A nanobody against a bacterial tyrosine phosphatase domain

A tryptophan flanked by two aspartates marked this site on the target, a tyrosine-specific protein phosphatase domain-containing protein from Oscillospiraceae. The binder was a 117-residue nanobody, numbered sequentially along its chain rather than by an antibody scheme. Nothing was tested at the bench, so all structures and effects on binding are computed predictions.

Target sequence: MNVSVLSRNDVYKIIVNGEFPKNTAVITFFDPPDGHSAGYQPVDYSDVTDDVFYVCIPDIDWDAFENDPEGIKAFFPQAGEAAEFILKVHDEGKDIICQCDYGQSRSAGCAMAILEYFEGNGKKIFEDHRYFPNQLVFGKILSALKQKQKDVAAFSP

Starting nanobody: QVQLQESGGGLVEAGGSLRLSCLGSGLTYGFGERGWFRQAPGKEREFVASIMKVGGWTNYADSVKGRFTISRDNAKNTVYLQMSSLKPEDTAVYYCAGLLSGGRTVWGQGTQVTVSS

This is the structural model for those sequences.
Amino acid sequence: MNVSVLSRNDVYKIIVNGEFPKNTAVITFFDPPDGHSAGYQPVDYSDVTDDVFYVCIPDIDWDAFENDPEGIKAFFPQAGEAAEFILKVHDEGKDIICQCDYGQSRSAGCAMAILEYFEGNGKKIFEDHRYFPNQLVFGKILSALKQKQKDVAAFSP
Amino acid sequence: QVQLQESGGGLVEAGGSLRLSCLGSGLTYGFGERGWFRQAPGKEREFVASIMKVGGWTNYADSVKGRFTISRDNAKNTVYLQMSSLKPEDTAVYYCAGLLSGGRTVWGQGTQVTVSS
């Protein structure tokens, strides 16, 4: 599985140029509607791939929470479904693009979790100075992947 | 108010050891990533070490690998830099840093480390 971290502009360029890679799934992070990002729309992948998982969460991390363990718990409620999507993509022998607006935080945290789970080398993303990986996204995806593996192992013959 | 405060700087002989501390305040759950930077006279500030909150991964500048160790105590909101086998070229003001959402960095005031030959 090849794992890529791309910005909104990067994926627009490859879609417009007809260069979107074959046999490739997308997990895409976009901002919820608010007064500052009203009208923001996720990238439309419908003409280039059928395997897209859309995640609508803000780009916030541990520092955004004050005495709010329920807020941390509720952040990224789709993490379990994202993990199922990632496992399905891997089992189908597909590559994955992790995409967010700037390609630096949410998508990097996601890519870091995928690389760590399958290859044990998620640290490569952390060491790359282009990225500021979102650590809540990283931790929630990685924990969800590990939990799904336990569920699959329980049904093993 | 989000703040970082370094302590533990001082004068030490070459080959000696020193432990720096960085206390964070103003964040219930602390920073996701904490780091140490240093600035020697007439030079630009340079990366020394960093540590993630999740996974506990560390990163080091090549010049300090094997001699310096970064660690964290999340219960105390404190990050440490254990410096060993100190050299005169380690002489600098050491700054603690914490990364906030959106890539903004909070800096401490700095603590002087002087390594005598």
């Amino acid at each position: 599985m090849n794992v890529s971290v791309l910005s909104r502009n990067d994926v627009y360029k490859i879609i417009v140029n007809g260069e979107f890679p074959k046999n490739t799934a997308v997990i895409t992070f976009f901002d919820p509607p608010d007064g500052h990002s009203a009208g923001y729309q996720p990238v439309d992948y419908s003409d280039v791939t059928d395997d897209v998982f859309y995640v609508c969460i803000p780009d916030i991390d541990w520092d955004a929470f004050e005495n709010d363990p329920e807020g941390i718990k509720a952040f990224f409620p789709q993490a379990g479904e994202a993990a199922e999507f990632i496992l399905k993509v891997h089992d189908e022998g597909k590559d994955i693009i992790c995409q967010c607006d700037y390609g630096q935080s949410r998508s990097a945290g996601c890519a870091m979790a995928i690389l760590e789970y399958f290859e044990g080398n998620g640290k490569k993303i952390f060491e790359d100075h282009r990225y500021f990986p979102n650590q809540l996204v990283f931790g929630k995806i990685l924990s969800a992947l590990k939990q799904k593996q336990k569920d699959v192992a329980a049904f093993s013959p | 108010q989000v703040q970082l405060q370094e302590s533990g700087g001082g004068l030490v002989e070459a080959g000696g050891s020193l432990r720096l501390s960085c206390l964070g305040s103003g964040l219930t759950y602390g920073f996701g990533e904490r780091g140490w930077f240093r600035q020697a006279p007439g030079k630009e500030r340079e990366f020394v070490a960093s540590i993630m909150k999740v996974g506990g991964w560390t990163n080091y500048a090549d010049s300090v690998k094997g001699r310096f160790t970064i660690s964290r105590d999340n219960a105390k909101n404190t990050v440490y830099l254990q410096m060993s086998s100190l050299k005169p070229e380690d002489t600098a003001v050491y700054y603690c840093a914490g990364l906030l959402s959106g890539g903004r960095t909070v800096w401490g005031q700095g603590t002087q480390v002087t390594v005598s030959s």

The nanobody's CDR1 and CDR3 met the acidic stretch around the target's Trp62, while CDR2 lay against helices bearing the target's Phe126, Gln135 and Phe138. Each variant was built on the best design so far, the template, and compared with it.

The first variant, Glu33 to Thr with Lys53 to Arg, scored above the starting design and became the template. In CDR1, Thr33 kept the glutamate's packing against the target's Phe126 and added a hydrogen bond to the target's Gln135. In CDR2, Arg53 lay against the target's Trp62 and bonded to Gln135 through its backbone, just as the lysine had. The new hydrogen bond was a plausible source of the gain, though the mutations came together.

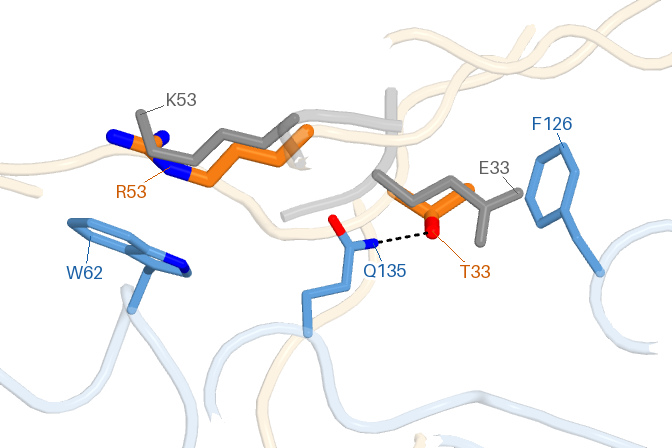
Lys53 to Arg and Glu33 to Thr near the target's Trp62, Phe126 and Gln135, with old side chains gray, new ones orange and target residues blue. Here and below, any dashes link polar atoms that lie close in one sampled model; only those that persist from model to model count as bonds in the text.

Thr28 to Ser, Ser50 to Arg, Val54 to Pro and Asn59 to Arg together scored far below the template. No reliable pose emerged, so there were no new contacts to read. Proline lacks a backbone NH and might have disturbed the bond from the binder's position 54 to the target's Gln135, while two arginines might have crowded the target's Phe126.

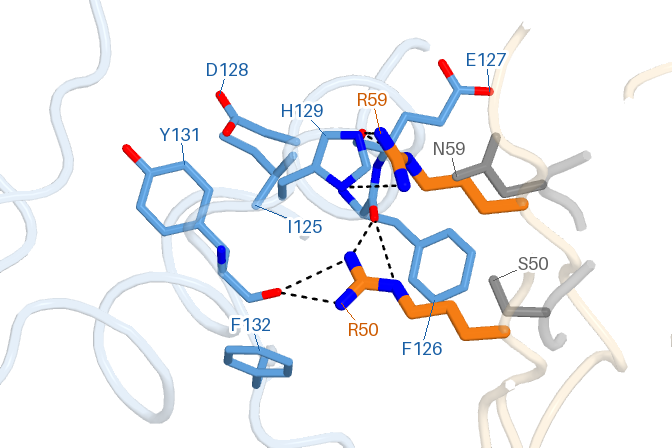
Asn59 to Arg and Ser50 to Arg, with target residues including Phe126, Glu127 and His129.

Gly32 to Ser, alone, was predicted to be helpful and was carried forward. This CDR1 glycine had offered only a backbone hydrogen bond to the target's Gln135. Serine kept it, packed against that glutamine and bonded to the target's Asp61, suggesting room for a small polar side chain.

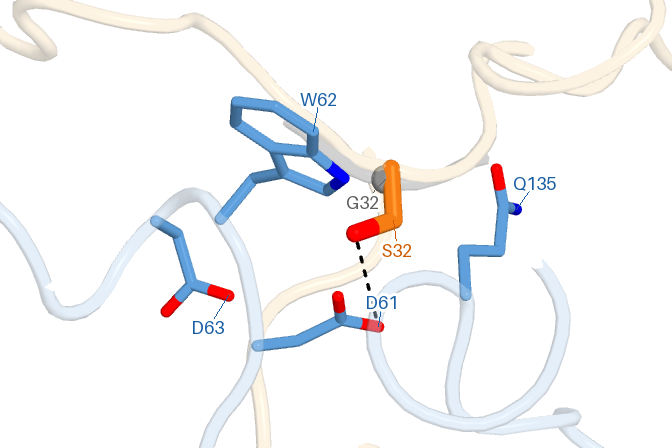
Gly32 to Ser, with the target's Asp61, Trp62, Asp63 and Gln135.

Combining Thr33 to Ala, Arg53 to Trp, Val54 to Leu and Leu99 to Thr was predicted to be very harmful. The complex could not be modelled with confidence. Alanine could not have made Thr33's side-chain bond to the target's Gln135, and a tryptophan might have fitted poorly against the target's Trp62, but neither idea was tested separately.

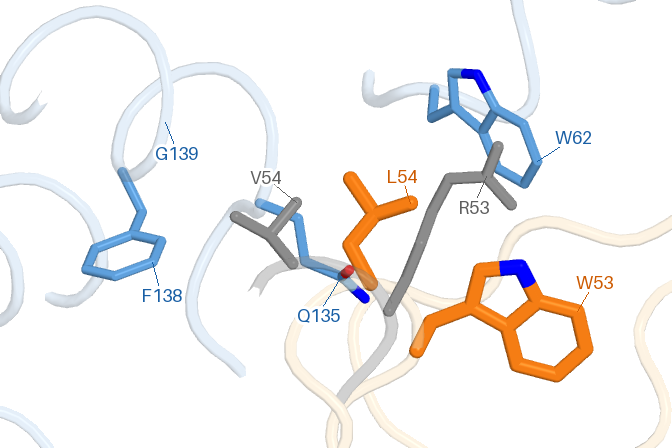
Val54 to Leu and Arg53 to Trp, with the target's Trp62, Gln135, Phe138 and Gly139.

Val54 to Leu by itself scored level with the template, which stayed as it was. Leucine retained the backbone bond to the target's Gln135 but lost the valine's packing on Gln135 and Phe138, and the binder's Ser32 let go of the target's Asp61. Those contacts appeared dispensable, and leucine alone could not account for the previous result.

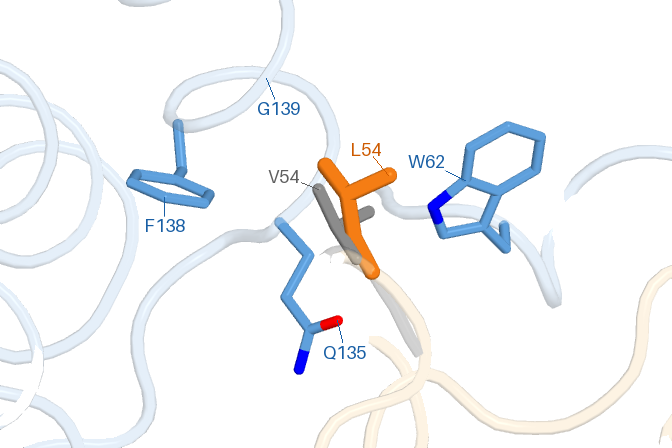
Val54 to Leu, with the target's Trp62, Gln135, Phe138 and Gly139.

In CDR3, Leu100 to Ile with Ser101 to Gly scored far below the template. Isoleucine packed on the target's Asp63 as leucine had. Ser101, however, had rested on the target's Ile60 and hydrogen-bonded to the Asp61 backbone and to Asp63, and glycine kept only the bond from its own backbone to Asp63. The missing hydroxyl was the likelier cause, and new CDR1 bonds to the target's Glu66 did not compensate.

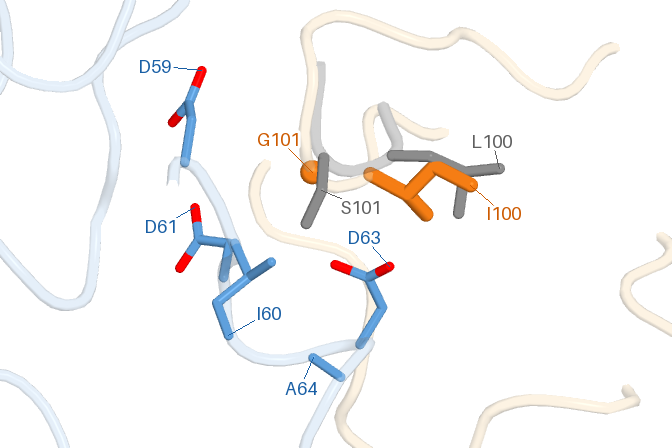
Ser101 to Gly and Leu100 to Ile, with the target's residues from Asp59 to Asp61, Asp63 and Ala64.

Ser101 to Gln, a single mutation, was predicted to be strongly harmful. The longer side chain bonded to the target's Asp59 and Ser105 and gave up all the serine's contacts. Polarity was evidently not enough: the position seemed to need a short donor that could sit close against the acidic stretch.

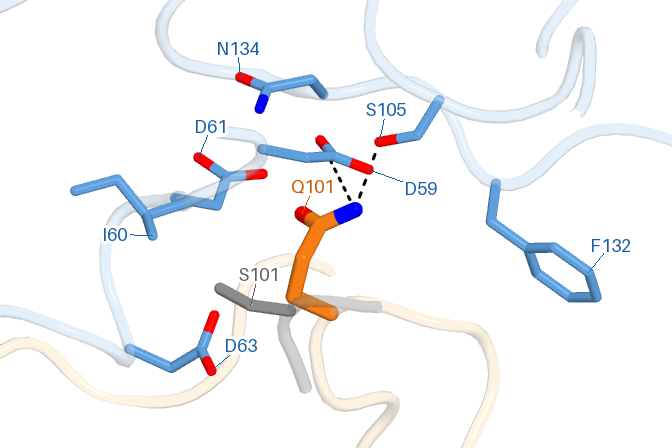
Ser101 to Gln, with target residues including Asp59, Asp61, Asp63 and Ser105.

Tyr29 to Phe with Gly55 to Glu scored above the template and replaced it. Phe29, in CDR1, stayed against the target's Trp62, Phe65 and Ile72, trading the tyrosine's contact with Asn67 and its hydrogen bond to the Asp68 backbone for packing on Asp68 and Pro69. In CDR2, Glu55 reached the target's Phe138, where glycine had made no consistent contact. Either mutation could have supplied the gain.

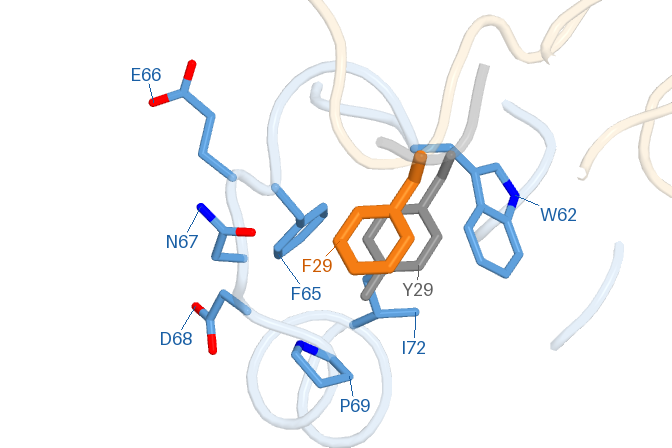
Tyr29 to Phe, with target residues including Trp62, Phe65, Asp68, Pro69 and Ile72.

Thr58 to Met was predicted to be harmful. Both residues bonded through their backbone to the target's Lys123, so the longer side chain bought nothing there. The binder's neighbouring Trp57 lost its packing on the target's Phe126, which may explain the drop, although CDR1 picked up contacts.

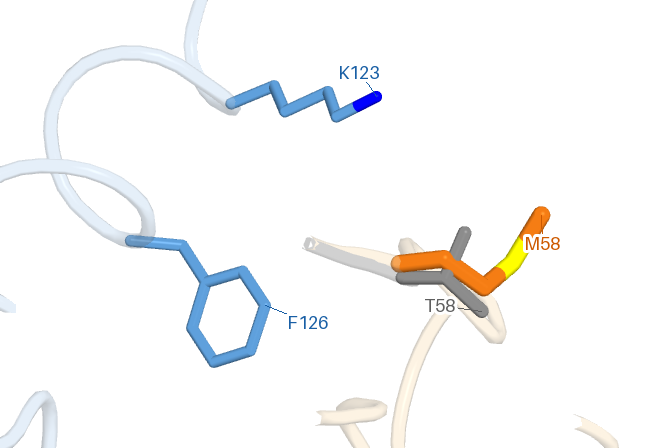
Thr58 to Met, with the target's Lys123 and Phe126.

Gly30 to Arg with Leu99 to Ile scored well below the template. Arg30 only grazed the target's Asn67, and Ile99 lost the leucine's contact with the target's Phe132. The binder's Leu27 and Thr28 also gave up contacts along the acidic stretch, hinting that CDR1 had relied on the glycine's flexibility.

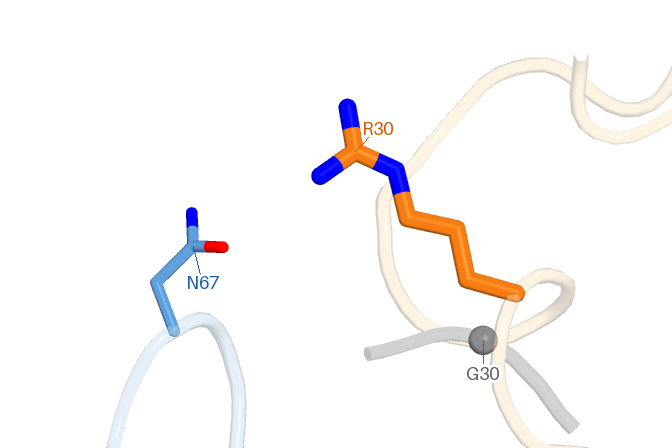
Gly30 to Arg, with the target's Asn67.

Phe29 to Tyr, Arg34 to Met, Val54 to Leu and Thr105 to Gln were jointly predicted to be helpful, and all were carried forward. Tyr29 recovered its hydrogen bond to the backbone of the target's Asp68, and this time Leu54 packed on the target's Gln135 and Phe138. Met34, like the arginine before it, made no lasting contact, and Gln105 merely brushed the target's Phe132. The contacts did not single out a cause.

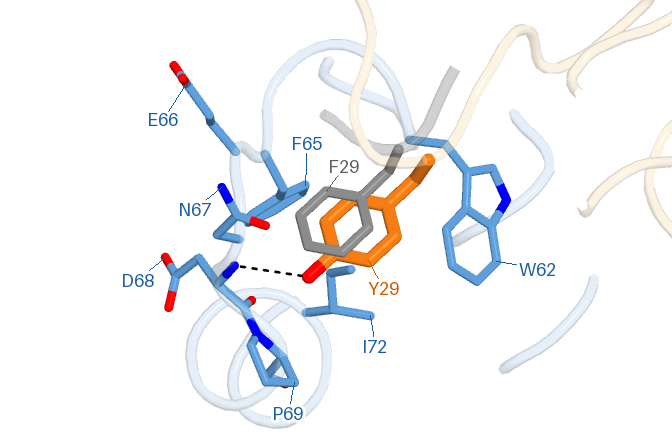
Phe29 to Tyr, with target residues including Trp62, Phe65, Asn67, Asp68 and Ile72.

With Trp57 to Asn and Asn59 to Arg, the variant scored far below the template. The CDR2 tryptophan had covered the target's Met112, Glu116, Gly122, Lys123, Phe126 and Phe138, whereas asparagine reached only Met112. Arg59 still packed on the target's Phe126 and Glu127 but lost the hydrogen bond to His129. Uncovering that broad, largely hydrophobic patch was probably the greater cost.

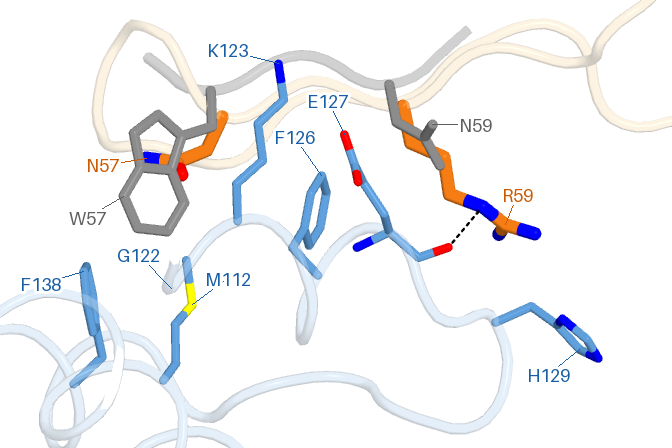
Trp57 to Asn and Asn59 to Arg, with target residues including Met112, Lys123, Phe126, His129 and Phe138.

Tyr29 to Glu with Ser32 to Arg was predicted to be very harmful. Glu29 kept only the contact with the target's Trp62, placing a negative charge beside an already acidic stretch. Arg32 formed salt bridges with the target's Asp59 and Asp61 and added hydrogen bonds. Attractive as those looked, they either failed to offset the lost ring or carried a cost of their own.

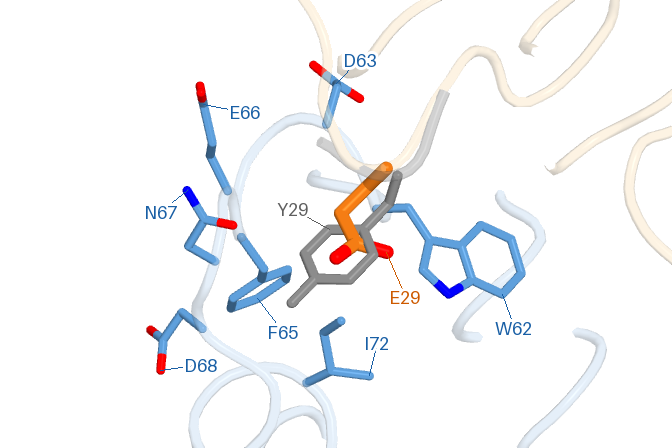
Tyr29 to Glu, with target residues including Trp62, Phe65, Asp68 and Ile72.

Ile51 to Val with Gly103 to Thr was predicted to be harmless but no better, and was not kept. The binder's position 51 only skimmed the target's Phe126 either way. Thr103 in CDR3 turned a glancing contact with the target's Phe132 into packing, without evident benefit.

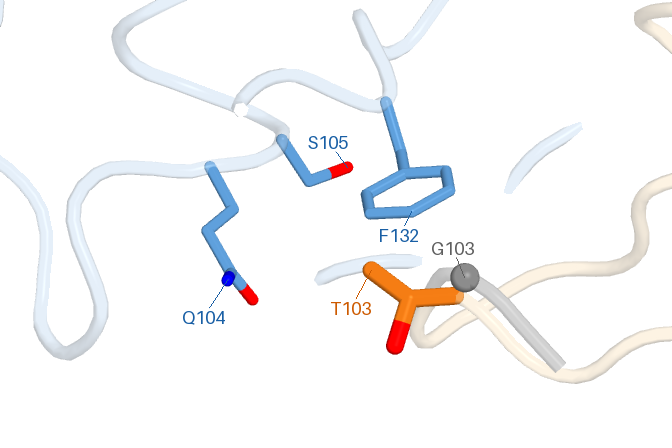
Gly103 to Thr, with the target's Gln104, Ser105 and Phe132.

Tyr29 to Thr with Ser101 to Ile scored far below the template. Thr29 bonded to the backbone of the target's Trp62 but lost all the ring's packing. Ile101 lay against the target's Asp59, Asp61 and Asn134, a nonpolar side chain among polar ones, with none of the serine's hydrogen bonds. Both losses echoed earlier variants at these positions.

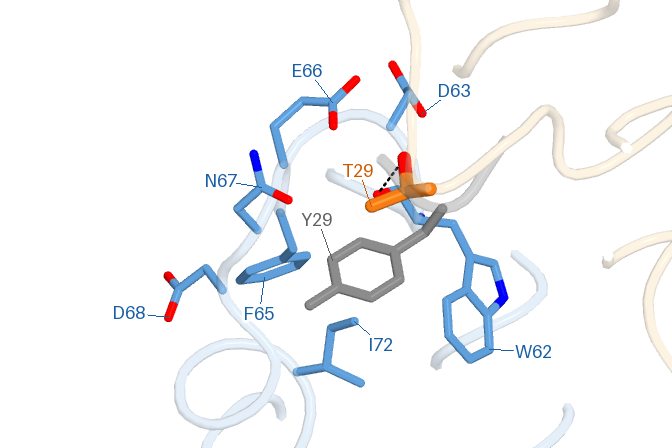
Tyr29 to Thr, with target residues including Trp62, Phe65, Asp68 and Ile72.

Arg53 to Lys scored about even with the template, so arginine stayed. Either side chain packed on the target's Trp62, with the same backbone bond to Gln135. In hindsight, this pointed to Thr33 as the likelier contributor in the first variant.

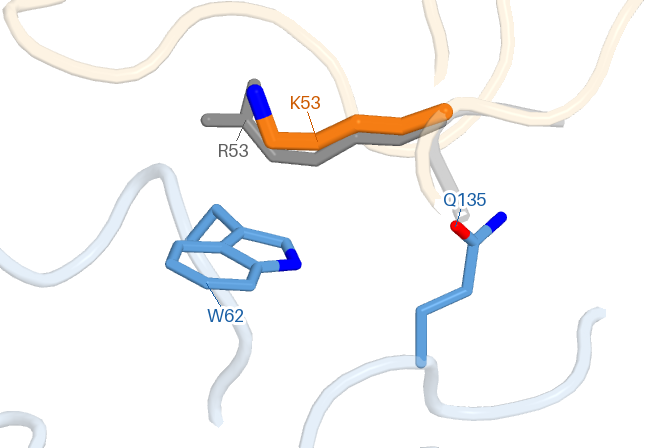
Arg53 to Lys, with the target's Trp62 and Gln135.

The best design was therefore the template that brought in Met34 and Gln105. It also differed from the start at Ser32, Thr33, Arg53, Leu54 and Glu55, and scored far above it, with a confidently predicted interface.

Final nanobody: QVQLQESGGGLVEAGGSLRLSCLGSGLTYGFSTMGWFRQAPGKEREFVASIMRLEGWTNYADSVKGRFTISRDNAKNTVYLQMSSLKPEDTAVYYCAGLLSGGRQVWGQGTQVTVSS

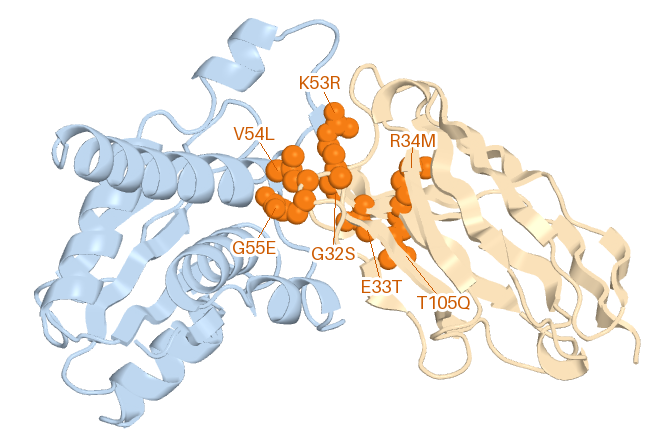
The final complex, with the target pale blue, the binder pale orange and side chains that differ from the start as orange spheres.

The predictions favored a binder with aromatic rings at both ends of the site: Tyr or Phe at position 29 against the target's Trp62, Phe65 and Ile72, and Trp57 over the target's Met112, Phe126 and Phe138. Between them, the target's Gln135 took hydrogen bonds from the binder's Thr33 and from the backbone at 32, 53 and 54. Small hydroxyl side chains suited 32 and 33, Lys or Arg suited 53, and Val or Leu suited 54. In CDR3, the predictions favored Ser101 against the target's Asp61 and Asp63.

They disfavored replacing that serine, even with another polar residue, or putting methionine at 58. On the less certain evidence of combined mutations, they also argued against losing either ring, replacing Leu99, or placing arginine at the binder's positions 30, 32 or 59, however inviting the target's nearby acids appeared.